How can an antibody hold a surface that mixes charge with grease? The site on this S1 motif domain-containing protein from Thermosediminibacteraceae sets acidic and basic side chains beside hydrophobic ones. Covering nonpolar surface is generally rewarded, whereas taking a polar group out of water carries a cost unless it finds a partner. All structures and binding effects here come from computation, not experiment.

The target: MDELYSGLNRIRGRIIEVTERDVKIEFKGRMGMLRVPLRMLISDRHPSEGDEVELMMSYVTLINDGRS

The starting antibody Fv: VH: QVQLQQPGADLVRPGVSVKLSCKASGYTSEFDVFNWVKQRPGQGLEWIGMILQVLNVARLSQKFKDKATLTVDKSSSTAYMQLSSPTSEDSAVYYCARMEVETFALLYWGQGTLVTVSA VL: DIVLTQSPASLTVSLGQRATISCRASKSVYDDGYNYMEWYQQKPGQPPKLLIYRGSTLQSGIPARFSGSGSRTDFTLTINPVEADDVATYYCQQSGYMHPTFGGGTKLEIK

Backbone model:
């Protein structure tokens, strides 16, 4: 189990929009933007624009091996 | 598969904080999200909050933000809920449950801890 | 918070009949192709047991006589046919917003 999560990185972003259903998160560089439903946000308060957030991310892989 | 173990009962005097435990075993992950649910005798279910194990970050309902404190011990896969300044209104069964990541449903439940706050 | 209103509060049916339990949400729980509404069964002295998730998907191991239907704000749990083992309290729960909430419960009894 721990090895499946080995190498996870914290990716920091900033909330730039809050709706009643989701937040829009801006990341630096090529990471771009991510819209995340509020049910996936763990916070002790309601999010606001300007709030910093983080997520845990690993490598991105192609689903169909051998195609590259 | 997943088992959530809770003590069966806890007798508490008013004003003396109590810390409830929920130990997960079986298929566990540092990304598990533990939920806590209150049920007073003969009453319905009331969501208290949740905690993400890997980051020890909690979300609490507005009603419980000054009553409950959620923590987790990652090394033992044990979630805790502390009730501050208990009163008779806090007498209830307290369940822990694990939220499924894809569905957000509460699939695995502990047997609950009966907290009795007596005078 | 999203208020879930269950009706009826209690229900008595005969063995072999259909039981229908309603849950209405104060706001839509539909998002990204799914309705984030769950149904739980709770027998006295036991924890709740997940029956239905995403409004209509039957949890593994749950008998097919349980079904969920509805969309957005209006949801129904149907038990058909009702068996003796179904005596319990049933709760809906929305999981689509930041704070999950439960309905008030519906107690099912058999004549």
């Amino acid at each position: 189990m721990d090895e499946l999560y080995s190498g996870l990185n914290r990716i920091r972003g900033r909330i730039i929009e809050v709706t009643e259903r989701d937040v829009k998160i801006e990341f630096k560089g090529r990471m771009g933007m991510l819209r995340v439903p509020l049910r996936m946000l763990i916070s002790d308060r309601h999010p606001s624009e300007g709030d910093e957030v983080e997520l845990m991310m690993s490598y991105v892989t192609l689903i169909n091996d051998g195609r590259s | 598969q997943v088992q959530l173990q809770q003590p069966g009962a806890d007798l508490v005097r008013p004003g003396v904080s109590v810390k409830l435990s929920c130990k997960a075993s079986g298929y566990t992950s540092e990304f598990d999200v533990f939920n806590w649910v209150k049920q007073r005798p003969g009453q319905g279910l009331e969501w208290i909050g949740m905690i993400l194990q890997v980051l020890n970050v909690a979300r609490l309902s507005q009603k419980f933000k000054d009553k409950a404190t959620l923590t987790v011990d990652k090394s033992s896969s044990t979630a805790y809920m502390q009730l501050s300044s208990p009163t008779s209104e806090d007498s209830a069964v307290y369940y822990c449950a694990r939220m499924e990541v894809e569905t957000f449903a509460l699939l695995y439940w502990g047997q609950g801890t009966l907290v009795t706050v007596s005078a | 918070d999203i208020v879930l209103t269950q009706s009826p509060a209690s229900l008595t049916v005969s063995l072999g009949q259909r039981a229908t339990i309603s849950c209405r949400a104060s706001k839509s729980v539909y998002d990204d192709g799914y309705n984030y509404m769950e149904w739980y069964q709770q027998k006295p002295g036991q924890p709740p047991k997940l029956l239905i998730y995403r409004g209509s998907t039957l949890q593994s191991g749950i008998p097919a006589r349980f079904s969920g239907s509805g969309s957005r704000t209006d949801f129904t749990l149907t038990i058909n046919p009702v068996e003796a083992d179904d005596v319990a309290t049933y709760y809906c729960q929305q999981s689509g917003y930041m704070h999950p909430t439960f309905g008030g419960g519906t107690k099912l009894e058999i004549k």

Numbering runs sequentially along each chain. Binder residues are marked heavy or light, and all others belong to the target. Each mutant is compared with the parent sequence, the best design up to that point.

## Mutant 1: heavy R59Y

Problem: Heavy Arg59, in CDR-H2, hydrogen-bonds to the target backbone at Leu38, Arg39 and Leu41 and lies against Ile42 and Ser43. Could R59Y cost the binder some of its grip?

Solution: Yes, the predicted grip loosens, and the parent sequence stays. No reliable pose emerges. Arginine can donate hydrogen bonds to several backbone carbonyls at once, which a tyrosine hydroxyl probably cannot replace.

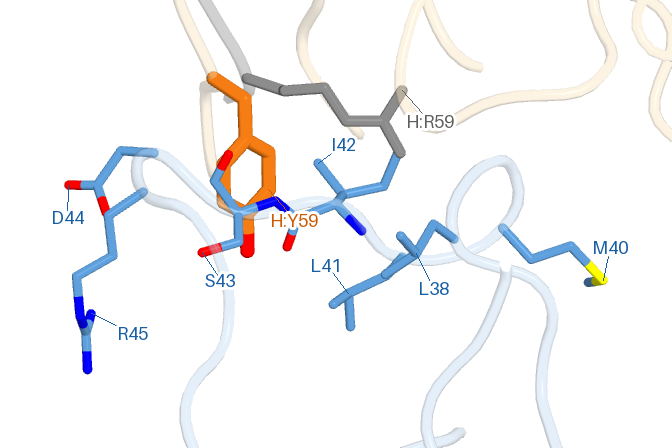
Heavy R59Y laid onto the parent pose near target Leu38, Leu41 and Ile42, with the old side chain gray, the new one orange and target residues blue. These views use one predicted model apiece and draw its polar contacts as dashes; the discussion ignores those that don't recur across predictions.

## Mutant 2: heavy F104K

Problem: Heavy Phe104, in CDR-H3, rests against Arg39 and Met40 in a target helix. Should we expect F104K to boost binding?

Solution: No, expect a decline, so the substitution is dropped. The mutant cannot be placed with confidence, but lysine plausibly gives up aromatic packing while bringing positive charge near Arg39.

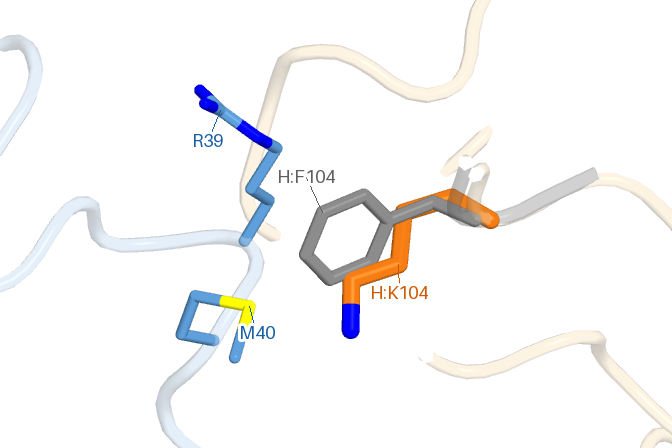
Heavy F104K with target Arg39 and Met40.

## Mutant 3: heavy F31W, light Y30K/M98F

Problem: Heavy Phe31 touches Tyr5, Leu8 and Met56. Light Tyr30 makes a backbone hydrogen bond to Arg21, and light Met98 meets Ser43, His46 and Pro47. How do heavy F31W and light Y30K/M98F affect recognition?

Solution: Predicted recognition suffers, and none is kept. The pose is uncertain. Bulkier rings may crowd the interface, or lysine may repel Arg21, but these possibilities cannot be separated.

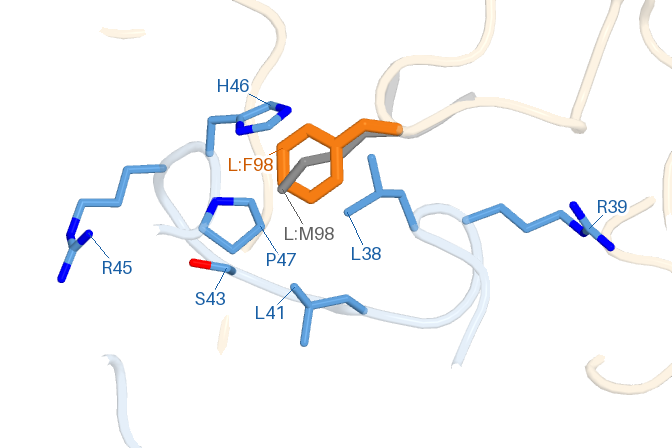
Light M98F with target residues including Ser43, His46 and Pro47.

## Mutant 4: heavy R59M/F104D, light M98F

Problem: Heavy Arg59 bonds to the target backbone, heavy Phe104 covers Arg39 and Met40, and light Met98 touches Ser43, His46 and Pro47. Tighter or looser binding after heavy R59M/F104D and light M98F?

Solution: Much looser, by prediction, and the parent sequence stands. No dependable pose is found. Methionine cannot donate arginine's hydrogen bonds, and aspartate offers little nonpolar surface, so both heavy substitutions are suspects.

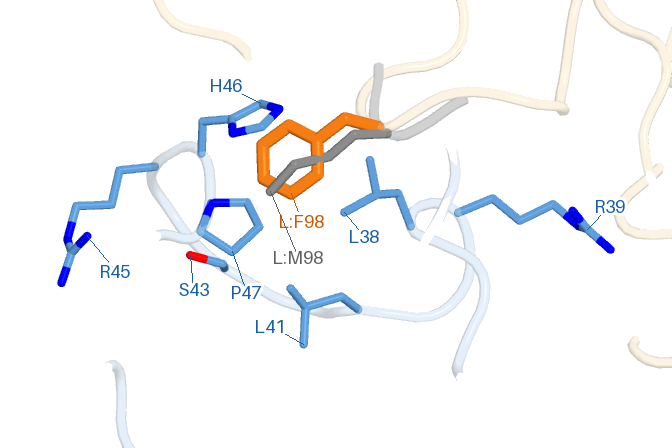
Light M98F with target residues including Leu38, Ser43 and Pro47.

## Mutant 5: heavy V57A, light Y97W

Problem: Heavy Val57 contacts Ile42, while light Tyr97, in CDR-L3, lies against Arg21 and hydrogen-bonds to it. Is complex formation favoured or disfavoured by heavy V57A and light Y97W?

Solution: Favoured in the model, and both enter the parent sequence. Heavy Ala57 still reaches Ile42. Light Trp97 gives up the hydrogen bond but spans Glu20 and Arg21, and light Asp31 gains a salt bridge to Arg21. The broader ring may suit these long side chains, though neither substitution is tested alone.

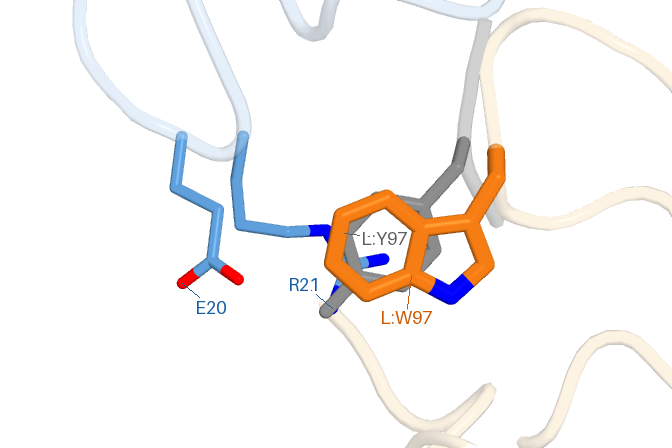
Light Y97W with target Glu20 and Arg21.

## Mutant 6: heavy V54M/R59I

Problem: Heavy Val54 touches Met56. Heavy Arg59 now bonds to the backbone of Arg39 and Leu41, and still contacts Ile42 and Ser43. Is the V54M/R59I mutant a stronger binder?

Solution: No, it is predicted to be far weaker and is discarded. Its pose is unresolved. Isoleucine, like tyrosine and methionine, lacks arginine's guanidinium group, a likely common cause, although heavy V54M may contribute.

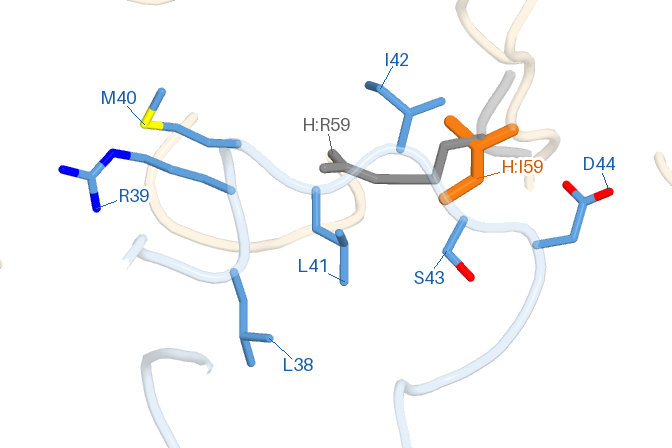
Heavy R59I with the target stretch from Leu38 to Asp44.

## Mutant 7: heavy A58T/M99L, light H99P

Problem: In this parent sequence, heavy Ala58 only grazes Ile42, Ser43 and Asp44. Neither heavy Met99 nor light His99 makes lasting contact with the target. Could heavy A58T/M99L and light H99P cost the binder some grip?

Solution: Yes, the modelled grip loosens, and all are set aside. The new side chains are no more engaged than the old. Heavy Arg59 trades its Arg39 and Leu41 backbone bonds for one to Ser43 and leaves Ile42. Heavy Leu60 gains a backbone bond to Asp44, and light Met98 meets Arg39. The substitutions may act indirectly, by reshaping the loops.

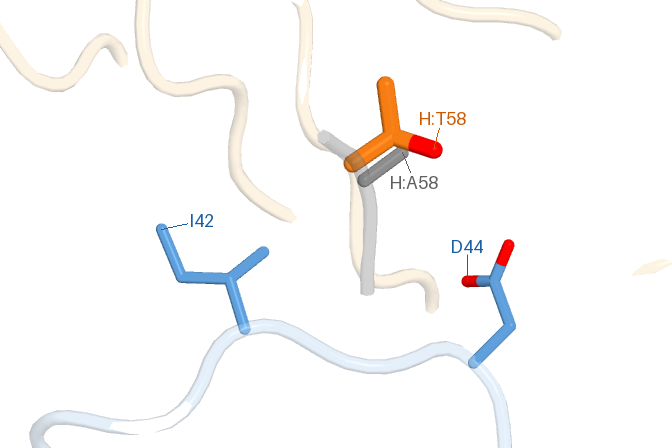
Heavy A58T with target Ile42 and Asp44.

## Mutant 8: heavy L55F

Problem: Heavy Leu55, in CDR-H2, sits against Glu54 and Met56 on a target strand. Should we expect L55F to boost binding?

Solution: Yes, a boost is predicted, and the substitution is carried forward. Heavy Phe55 keeps those neighbours and adds the target's Arg10 and Leu55. A broad, flat ring probably covers the strands better, outweighing lost contacts between heavy Ala57 and Ile42 and between heavy Arg59 and Ser43.

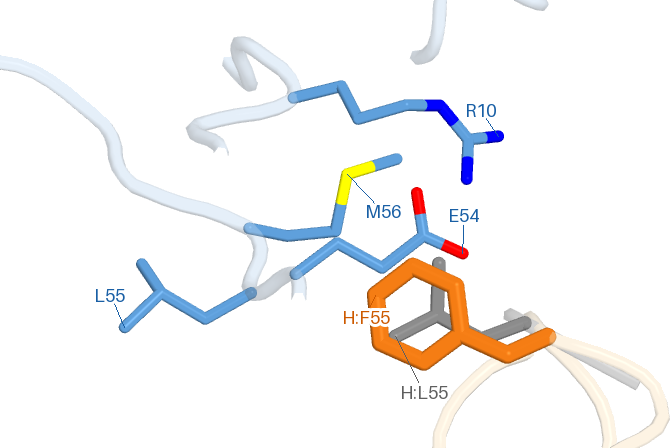
Heavy L55F with target Arg10, Glu54, Leu55 and Met56.

## Mutant 9: heavy F31V/A58T, light G96D

Problem: Heavy Phe31 contacts Leu8 and Met56. Heavy Ala58 now shares a backbone hydrogen bond with Asp44, and the backbone of light Gly96 bonds to Arg39. What do heavy F31V/A58T and light G96D do to recognition?

Solution: Predicted recognition improves, and all three join the parent sequence. Light Asp96 forms salt bridges with Arg21 and Arg39. Heavy Thr58 keeps the backbone bond and adds a side-chain bond to Asp44, while heavy Val31 retains only Met56.

Nearby, heavy Glu30 reaches Leu8, heavy Ala57 regains Ile42 and the heavy Leu60 backbone bonds to Asp44, though light Met98 leaves Pro47. Charge pairing is an attractive explanation, but the credit is shared. Heavy A58T also appears in mutant 7, so its company evidently matters.

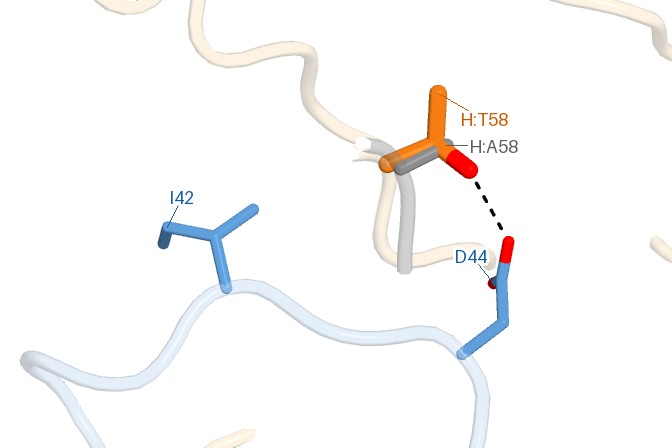
Heavy A58T with target Ile42 and Asp44.

## Mutant 10: heavy L52K, light D31N

Problem: Heavy Leu52 rests on Ile42. Light Asp31 touches Arg21 and forms a salt bridge with Arg39. Tighter or looser after heavy L52K and light D31N?

Solution: Far looser in the calculation, so neither is retained. Heavy Lys52 still meets Ile42, but light Asn31 keeps only Arg21, and light Asp32 takes up a bridge to Arg39. Heavy Thr58 and heavy Leu60 each lose a bond to Asp44, and heavy Glu30 leaves Leu8. Both a charge beside Ile42 and the neutralised aspartate could be costly.

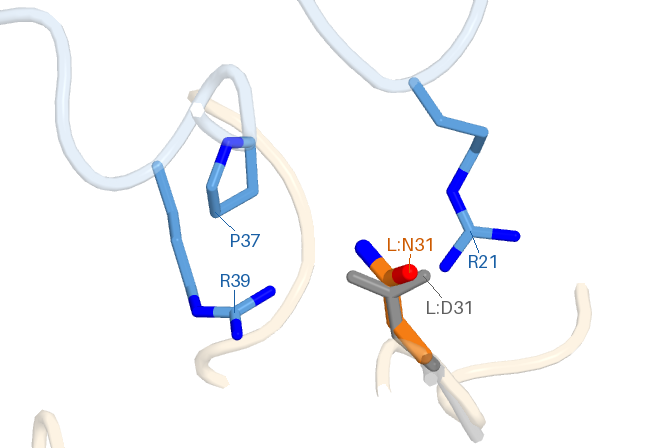
Light D31N with target Arg21, Pro37 and Arg39.

## Mutant 11: heavy L52F

Problem: Heavy Leu52 lies against Ile42, in a target loop. Is complex formation favoured or disfavoured by L52F alone?

Solution: Strongly disfavoured, the model says, and leucine stays. The ring still touches Ile42, yet heavy Val31 loses Met56, heavy Leu60 loses Asp44 and light Met98 loses Leu38. Such scattered losses suggest that a side chain longer or bulkier than leucine unseats the binder.

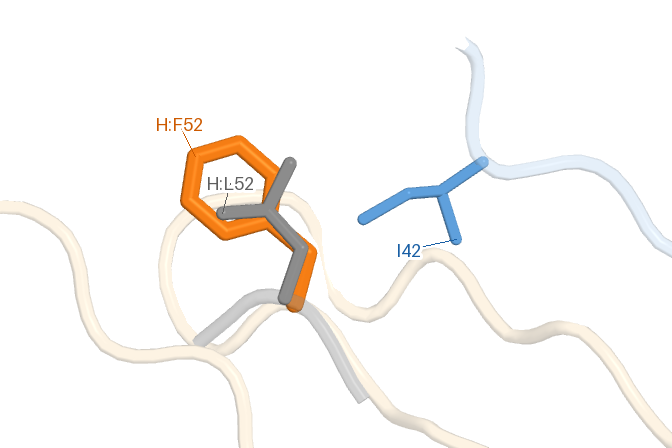
Heavy L52F with target Ile42.

## Mutant 12: heavy E30G/V31I/F55I

Problem: Heavy Glu30 touches Leu8, heavy Val31 touches Met56, and heavy Phe55 covers Arg10 and the strand from Glu54 to Met56. Is the E30G/V31I/F55I mutant a stronger binder?

Solution: No, its predicted binding is much weaker, and the parent sequence is unchanged. Heavy Gly30 merely brushes Tyr5, heavy Ile31 hardly reaches Leu8, and heavy Ile55 skims Arg10 and Glu54. Light Met98 also loses Leu38. Packing thins across the patch, probably in part because the ring is gone.

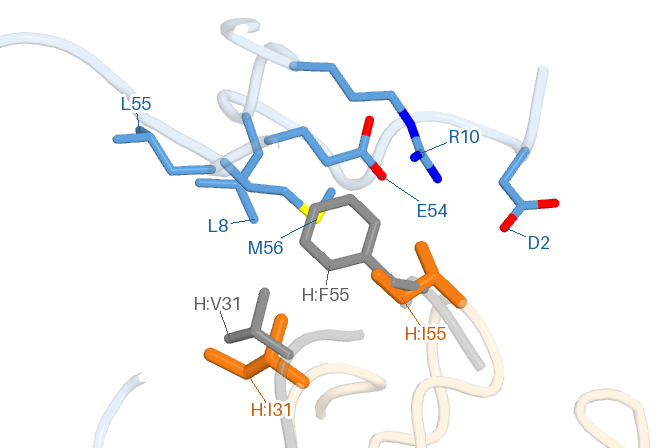
Heavy F55I/V31I with target residues including Leu8, Arg10, Glu54 and Met56.

## Mutant 13: heavy L52Y, light Y30N/Y36D

Problem: Heavy Leu52 contacts Ile42, the light Tyr30 backbone bonds to Arg21, and light Tyr36 both lies against Arg39 and hydrogen-bonds to it. Could heavy L52Y and light Y30N/Y36D cost the binder some grip?

Solution: Yes, the computed grip loosens sharply, and none is adopted. There is no trustworthy pose to inspect. Tyrosine at heavy 52 may crowd the site as phenylalanine seems to, and aspartate may be too short to replace the ring beside Arg39.

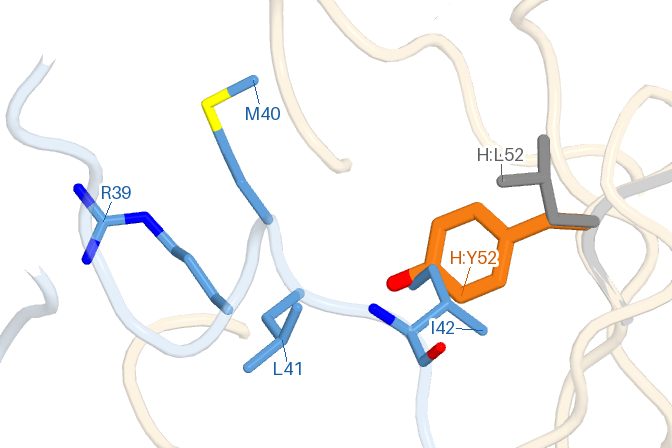
Heavy L52Y laid onto the parent pose, with target Arg39, Met40, Leu41 and Ile42.

## Mutant 14: heavy M50F/F55R

Problem: Heavy Met50 sits against Ile42, and heavy Phe55 against the target's Arg10, Glu54, Leu55 and Met56. Should we expect M50F/F55R to boost binding?

Solution: No, expect a steep decline, so both are dropped. Heavy Phe50 keeps Ile42. Heavy Arg55 forms a salt bridge with Glu54, but approaches the like-charged Arg10 and abandons the target's Leu55 and Met56. Heavy Val31 loses Met56, heavy Thr58 its side-chain bond to Asp44, and heavy Arg59 its contact with Ile42. The bridge probably cannot repay the repulsion and lost packing, and the ring at heavy 50 may add strain.

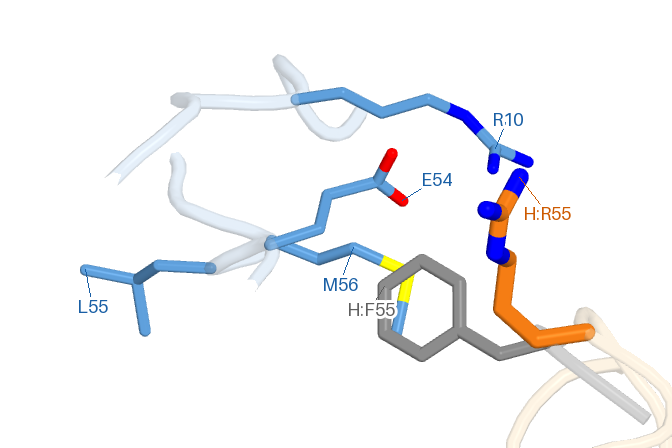
Heavy F55R with target Arg10, Glu54, Leu55 and Met56.

## Mutant 15: light K27E

Problem: Light Lys27, in CDR-L1, forms a salt bridge with Glu20. What is the effect of K27E on recognition?

Solution: Predicted recognition suffers, and lysine is kept. Light Glu27 finds no stable partner, light Tyr30 loses its bond to Arg21, and light Trp97 slips off Glu20. Reversing the charge probably pushes this edge of the binder away.

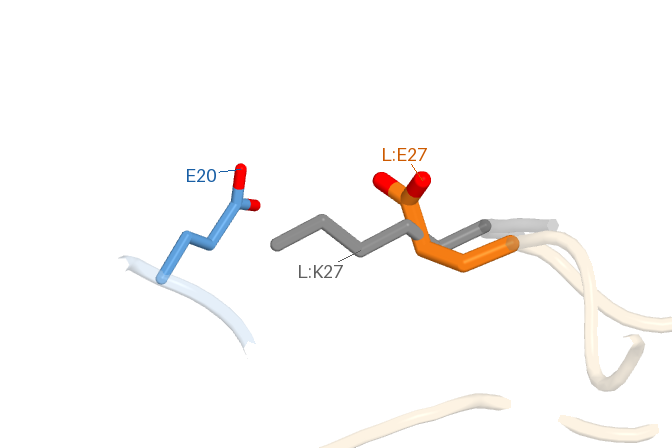
Light K27E with target Glu20.

## What the target asks of a binder

The best design is mutant 9, carrying heavy F31V/L55F/V57A/A58T and light G96D/Y97W. It is predicted to bind far better than the starting antibody, with moderate confidence in the modelled interface.

Its sequence: VH: QVQLQQPGADLVRPGVSVKLSCKASGYTSEVDVFNWVKQRPGQGLEWIGMILQVFNATRLSQKFKDKATLTVDKSSSTAYMQLSSPTSEDSAVYYCARMEVETFALLYWGQGTLVTVSA VL: DIVLTQSPASLTVSLGQRATISCRASKSVYDDGYNYMEWYQQKPGQPPKLLIYRGSTLQSGIPARFSGSGSRTDFTLTINPVEADDVATYYCQQSDWMHPTFGGGTKLEIK

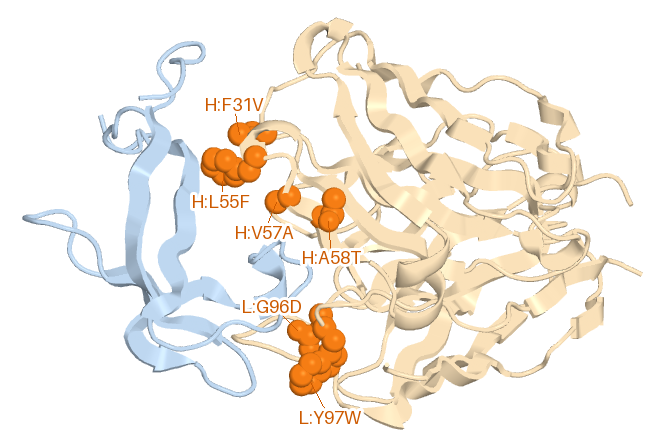
The final complex, with the target pale blue, the binder pale orange and side chains that differ from the start as orange spheres.

The predictions favour arginine at heavy 59, bonding to the backbone of Arg39 and Leu41. They favour phenylalanine at heavy 55, spread over the strands around Arg10 and Met56, and at heavy 104, against Arg39 and Met40. Ile42 seems best served by modest nonpolar side chains, especially leucine at heavy 52.

At the charged patch, they favour lysine at light 27 opposite Glu20. The best design also meets Arg21 and Arg39 with aspartates at light 31 and 96, flanked by light Tyr36 and light Trp97, and offers heavy Thr58 to Asp44. These last preferences rest on combined substitutions and are less certain.

The predictions argue against replacing heavy Arg59, enlarging heavy Leu52, trading the heavy Phe55 or heavy Phe104 rings for charged side chains, and placing an acid opposite Glu20.